The target is a DNA primase/polymerase bifunctional N-terminal domain-containing protein from Streptomyces.

Target sequence: MHATITAETWLAEADPDGGHAARWLRAARLVVLPLGRRWCAVMAPAHDGLAAAAGVQGPTIHDPVGRSVFFLVPVATPWADDLGTRLLGEGHWLTVPSPSVLEPPGSYWISPPDGSGLLVDPVRLHAALAARHSGGRS

Starting minibinder sequence: MSLEENIEVGERILSDPEFREDGKRLIRIFFPEEAEDEEILERILEELIGNVRESGKERHKRFPDMTEEQIEDILDQLFFAFLGALWARVKR

In silico complex, binder last:
Amino acid sequence: MHATITAETWLAEADPDGGHAARWLRAARLVVLPLGRRWCAVMAPAHDGLAAAAGVQGPTIHDPVGRSVFFLVPVATPWADDLGTRLLGEGHWLTVPSPSVLEPPGSYWISPPDGSGLLVDPVRLHAALAARHSGGRS
Amino acid sequence: MSLEENIEVGERILSDPEFREDGKRLIRIFFPEEAEDEEILERILEELIGNVRESGKERHKRFPDMTEEQIEDILDQLFFAFLGALWARVKR
């Protein structure tokens, strides 16, 4: 079945109470979502994450206050927590902006979700992060 | 942990001077003009702290097994969320 869903609906489905999450997104243009149900996040330092974001596809958030970039990845993603990065999953939370929030203040989408379910490919993400760490010397 | 333990941990975190100063720093980023008045800044902080306290209890009911570190993380996230909600209501 191909129900057309909005990016807001897709995000809200990460919360067990999707209606509550959707109301938050609509009213506040952001929501705190649990990680590990529908997707996880790789957290990278902002400098490296911003550079890597140009080399990957899929939902990515820049948090300029926290100096971090978050890449939304599949739940069962193996990740080594190297290169200054960390996989955040079950037991953790992430504040995400409404898909229409593309600039500060606060967190915003470098690449917003589109409702399709596309997530960042962790193999490509790791390669992009690794290239940034070694690219200036090689 | 129990609800009572969660409330105790939450109150310790929300009353921590470092947490509150970090909160004021965030308020200044979102509301730079209003935050020039310290009385207004403090009123915004207390409103947000109150909202975070109540929402943290609600989150505990759904996720009762959080560690103290995870509780601090969710309270940080909730503070940011309520700050953004206030900004959207006032600056929209």

All structures and binding effects described here are predicted, and none has been measured.

## Design 1: F30K

Binder residue F30, in helix 2, rests against the target's loop residues P105 and G106. What is the likely effect of F30K?

Result: A large predicted loss in binding. The variant has no reliable modelled position on the target. Proline and glycine probably offer a surface that suits a flat, nonpolar ring better than a flexible, charged lysine.

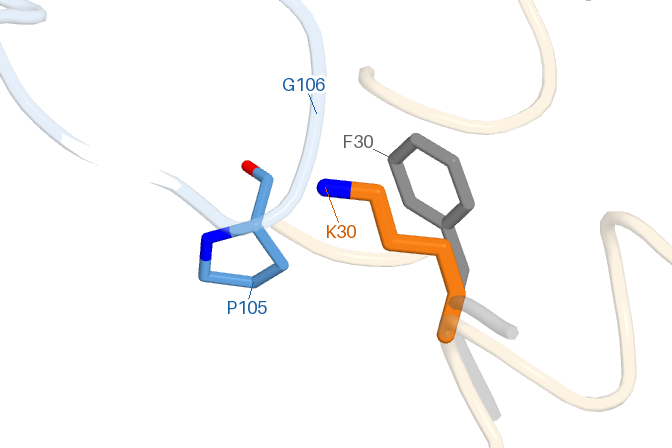
F30K is shown with the old side chain gray, the new one orange, and target P105 and G106 blue. Throughout, dashed lines are the polar contacts of just the one model drawn; the text counts only contacts that most of the models share.

## Design 2: G84K

G84, in binder helix 5, just grazes target A28 and L30. Does G84K make the binder bind better?

Result: No, it is predicted to bind far worse. No convincing complex emerges. Glycine lets a helix approach a surface closely, and there may be no room here for lysine.

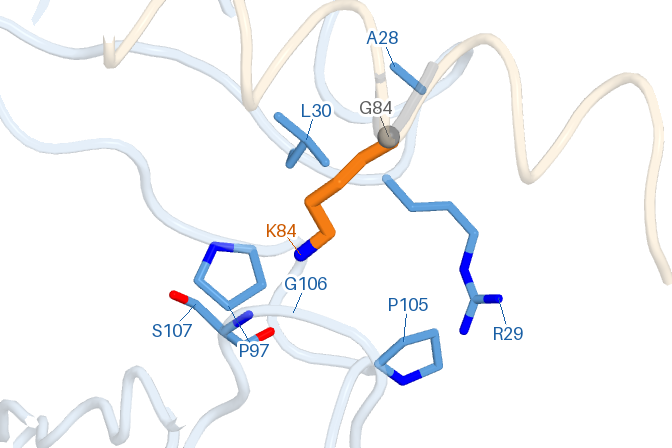
G84K is overlaid on the earlier design's pose, near target A28, L30 and P105.

## Design 3: A81W

The binder's A81, in helix 5, nestles against target W24 and L30. How does A81W affect affinity?

Result: Predicted affinity decreases sharply. The binder cannot be placed with confidence, which suggests that a space suited to a methyl group cannot hold tryptophan's double ring.

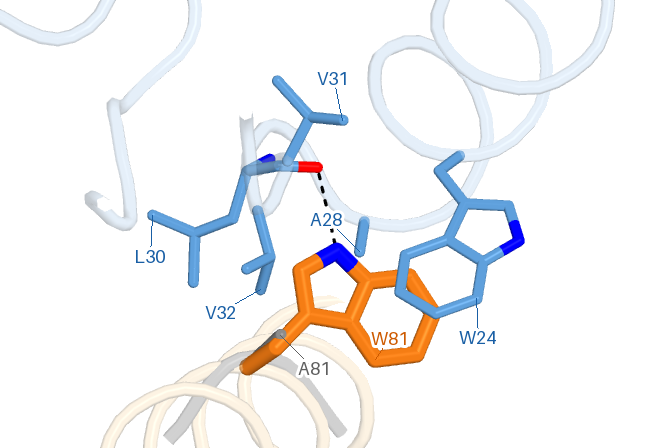
A81W appears with target W24, L30 and V32.

## Design 4: D73T

D73, in binder helix 5, makes only slight contact with target H92 and W93. Does D73T retain, exceed or fall short of the binding of the best design so far?

Result: It falls far short in the prediction. Its placement is uncertain, and the original light contacts do not explain so large a loss. One possibility is that threonine, which branches near the backbone, unsettles the helix.

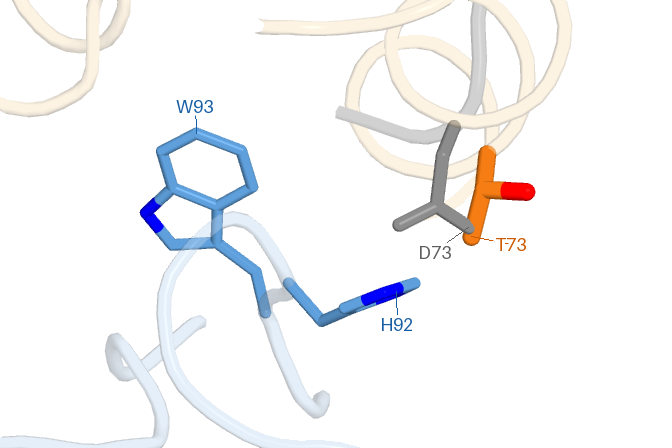
D73T is shown beside target H92 and W93.

## Design 5: Q77N

Q77, in binder helix 5, lies against target V32 and L94 and hydrogen bonds to the backbone and side chain of target T95. Is Q77N worse at binding than the best design so far?

Result: No, their predicted binding is comparable. Asparagine keeps these contacts and also touches target W93. The shorter amide apparently does the same job, but with no clear gain, Q77 stays.

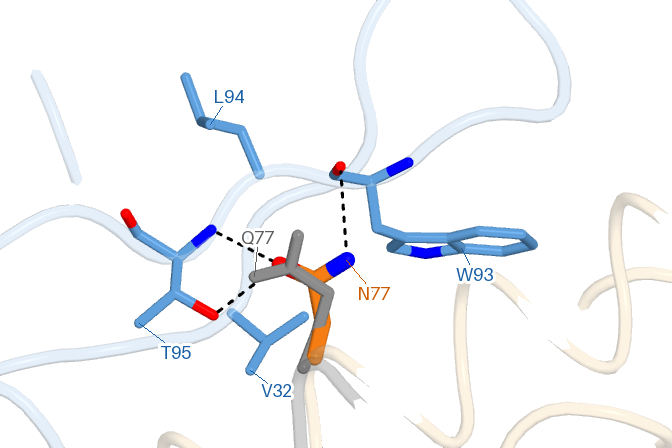
Q77N is shown with target V32, W93, L94 and T95.

## Design 6: Q77F

The binder's Q77 offers its amide to T95 on a target strand. What is the likely effect of Q77F?

Result: A large loss in predicted binding. There is no dependable bound structure to inspect. A phenyl ring cannot replace the amide's hydrogen bonds, and its bulk may crowd the strand.

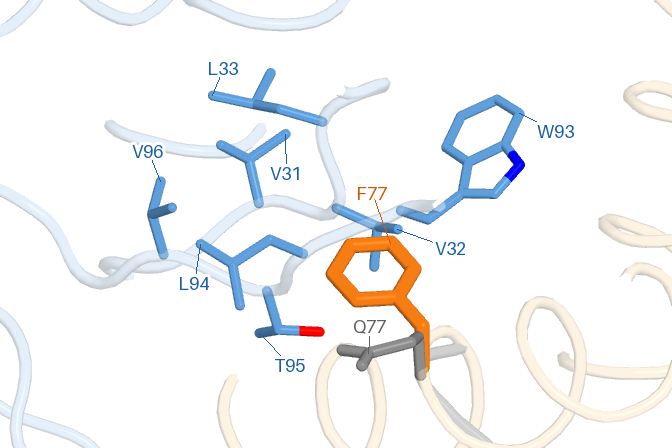
Q77F is overlaid on the earlier design's pose, beside target V32, L94 and T95.

## Design 7: Q77W

Tryptophan would put a large ring with a hydrogen bond donor where binder Q77 meets target V32, L94 and T95. Does Q77W improve binding?

Result: No, modelled binding is much worse. The complex is again poorly defined. The rigid ring probably cannot mimic a slim amide that both donates and accepts hydrogen bonds.

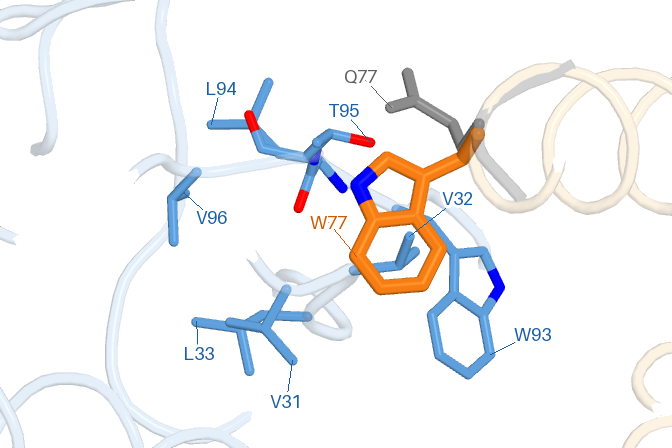
Q77W is overlaid on the earlier design's pose, near target V32, W93 and T95.

## Design 8: A88D

A88, near the end of binder helix 5, brushes target A28. How does A88D affect affinity?

Result: Predicted affinity increases. Aspartate lies against R29, in a target loop, and forms a salt bridge with it. This charge pairing, unavailable to alanine, probably explains the gain. A88D is carried forward.

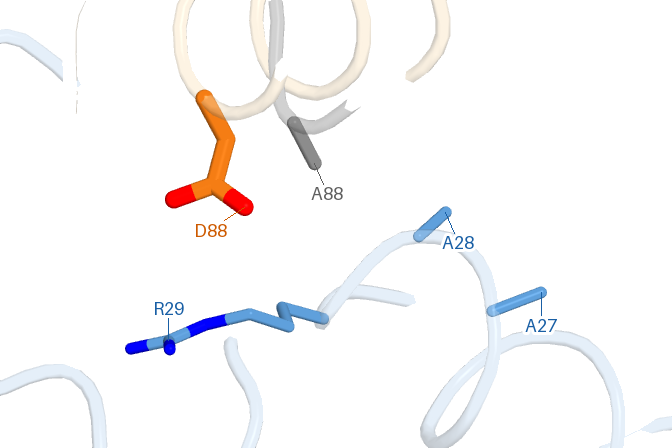
A88D appears with target A27, A28 and R29.

## Design 9: F30D

In the best design so far, binder F30 contacts target V65, P105 and G106. Does F30D retain, exceed or fall short of that design's binding?

Result: It is predicted to fall far short. No trustworthy bound arrangement appears. Since lysine and aspartate both fare badly, the likely problem is losing the nonpolar ring, whichever charge replaces it.

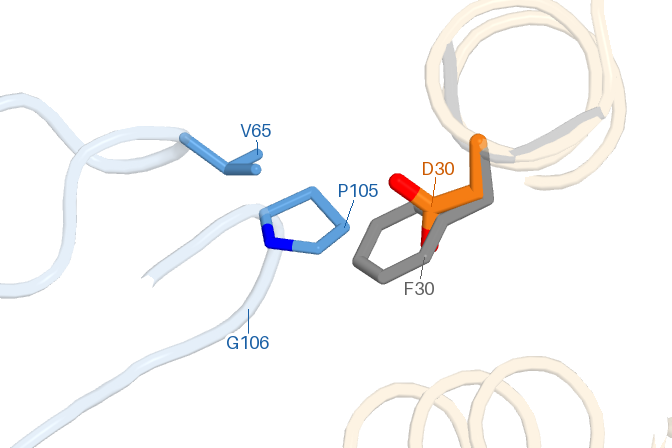
F30D is overlaid on the earlier design's pose, with target V65, P105 and G106.

## Design 10: S55E

S55, in binder helix 4, has no consistent contact with the target. Is S55E worse at binding than the best design so far?

Result: No, it is predicted to be better. Glutamate hydrogen bonds to H20 on a target helix, apparently spanning a gap too wide for serine. S55E is kept alongside A88D.

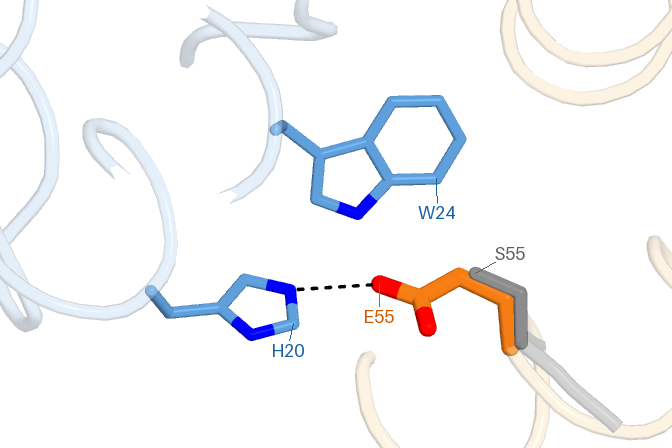
S55E is shown near target H20 and W24.

## Design 11: R59L

R59, in binder helix 4, hydrogen bonds to the backbone of target V32. What is the likely effect of R59L?

Result: No real change in predicted binding. Leucine gives up the hydrogen bond and leans on target W93, so nonpolar contact may offset the loss. R59 stays.

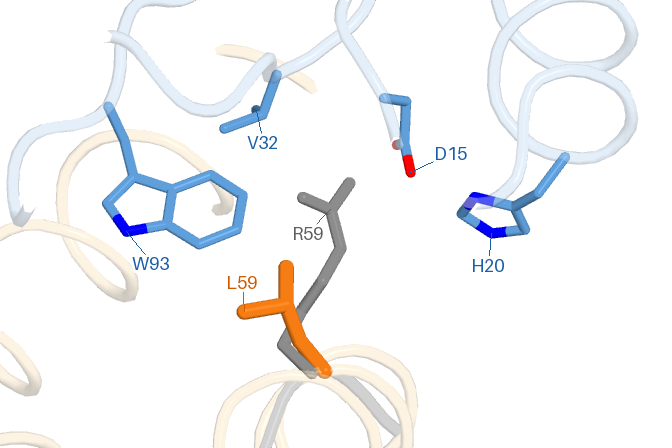
R59L appears with target D15, H20, V32 and W93.

## Design 12: Q77Y

Binder Q77 now touches target V32 and W93 while still hydrogen bonding to T95. Does Q77Y make the binder bind better?

Result: No, computed binding is far worse. Tyrosine still meets V32 and W93, but the hydrogen bonds to T95 vanish, as does a contact between binder R92 and target R29. Its hydroxyl seems a poor stand-in for the amide.

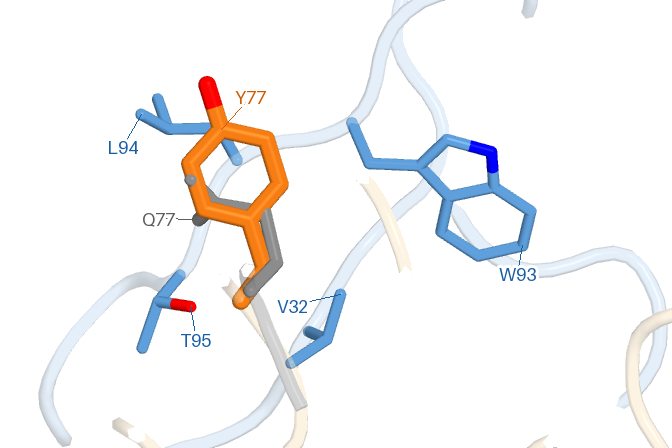
Q77Y is shown with target V32, W93, L94 and T95.

## Design 13: A85N

A85, in binder helix 5, sits against A28 on a target helix. How does A85N affect affinity?

Result: Predicted affinity decreases. Asparagine still touches A28, so the contacts do not explain the drop. A larger, polar group may be less suited to facing a methyl, and asparagine also favors helices less than alanine does.

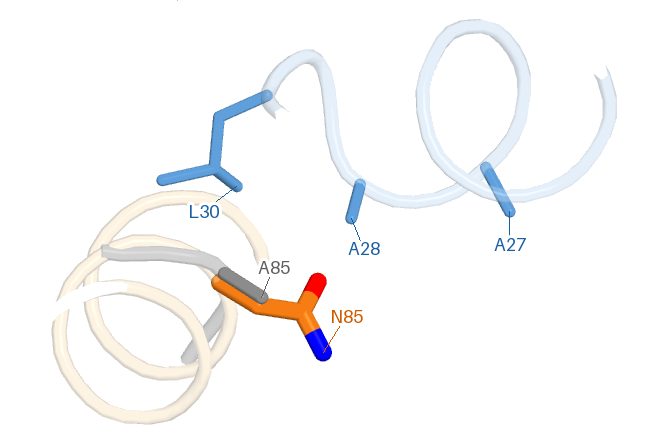
A85N appears beside target A27, A28 and L30.

## Design 14: I74L

I74, in binder helix 5, presses against target W93. Does I74L retain, exceed or fall short of the binding of the best design so far?

Result: It exceeds it in the prediction. Leucine contacts the same W93, leaving the cause unclear. Branching farther from the backbone may fit the ring better or steady the helix. I74L is carried forward.

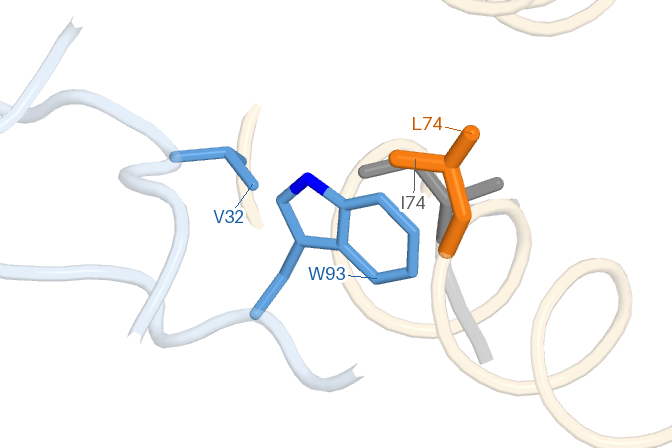
I74L is shown with target V32 and W93.

## Design 15: L26K

L26, in binder helix 2, only skims the target's loop residue V65 in the best design so far. Is L26K worse at binding than that design?

Result: No, its predicted binding is better. Lysine settles against V65, probably through its hydrocarbon stem, which would leave its charge in water. Binder F80 gains contacts with target D63 and V65, while binder A81 loses contact with target W24, so a small shift in seating may contribute. L26K is kept.

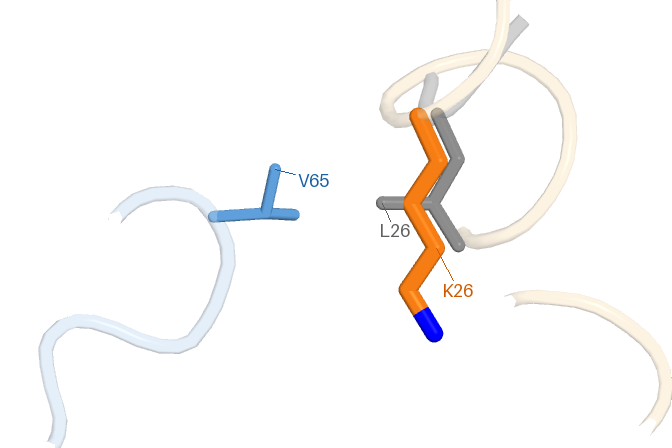
L26K appears beside target V65.

## Design 16: Q77F in a new background

With the accumulated substitutions, binder Q77 still contacts target V32 and W93 and hydrogen bonds to T95. What is the likely effect of Q77F here?

Result: A large predicted loss in binding. The ring touches V32, W93, L94 and T95, and binder A81 regains target W24. However, only position 77's backbone still hydrogen bonds to T95, and binder D73 loses its bond to the W93 backbone. Extra packing apparently cannot make up for the missing polar links.

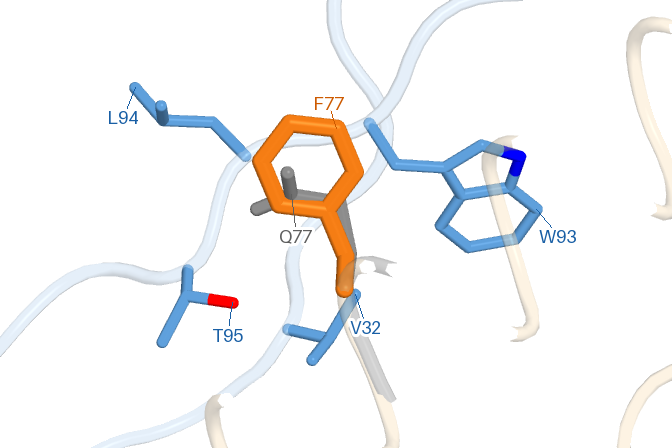
Q77F is shown with target V32, W93, L94 and T95.

## Design 17: R62Y

R62, in binder helix 4, forms a salt bridge with D15 in a target loop. Does R62Y improve binding?

Result: No, predicted binding stays about the same. Tyrosine only grazes target D17, but binder R59 takes over the salt bridge with D15, releasing the V32 backbone, and binder A81 regains target W24. These rearrangements may compensate for the lost arginine. R62 stays.

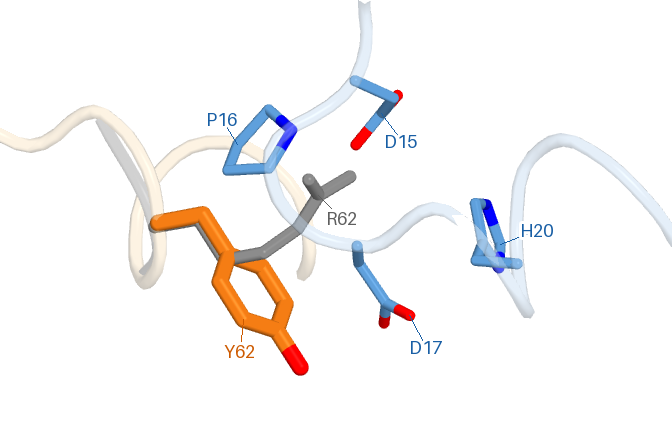
R62Y appears with target D15, P16, D17 and H20.

## The best design overall

The best of these variants is design 15, which carries L26K+S55E+I74L+A88D. It is predicted to bind far better than the starting design, and its interface is modelled with confidence.

Final sequence: MSLEENIEVGERILSDPEFREDGKRKIRIFFPEEAEDEEILERILEELIGNVREEGKERHKRFPDMTEEQIEDLLDQLFFAFLGALWDRVKR

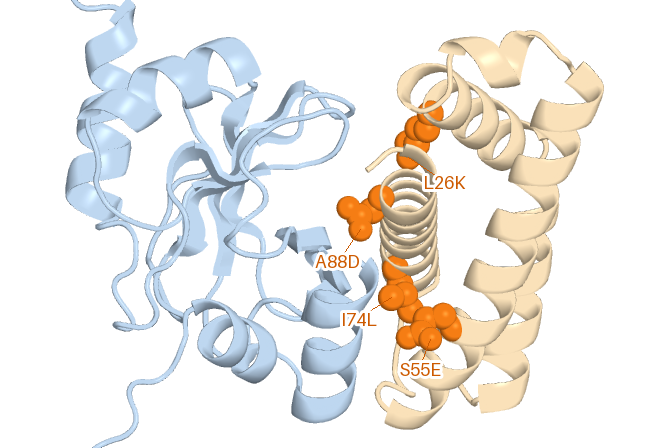
The whole final complex shows the target in pale blue, the binder in pale orange, and side chains that differ from the start as orange spheres.

## What this target wants from a binder

The predictions favor an interface built around binder helix 5. Position 77 needs an amide, glutamine or asparagine, to hydrogen bond with target T95. Nonpolar side chains surround it: L74 on target W93, L78 on V32, F80 across V65, T95 and G106, F82 on W24 and W87 on P105. Leucine is preferred to isoleucine at 74, and aspartate to threonine at 73, where it bonds to the target's W93 backbone. In helix 2, the predictions favor keeping F30 against target V65, P105 and G106.

Around this core, they favor well-placed charged side chains: D88 pairing with target R29, E55 reaching H20 and K26 lying against V65. Binder positions 59 and 62 are more forgiving, accepting leucine and tyrosine respectively in separate designs.

The substitutions to avoid, by these predictions, are aromatic rings at binder position 77, either charge at 30, and larger side chains in place of A81, G84 or A85, where the helix appears to run close to the target.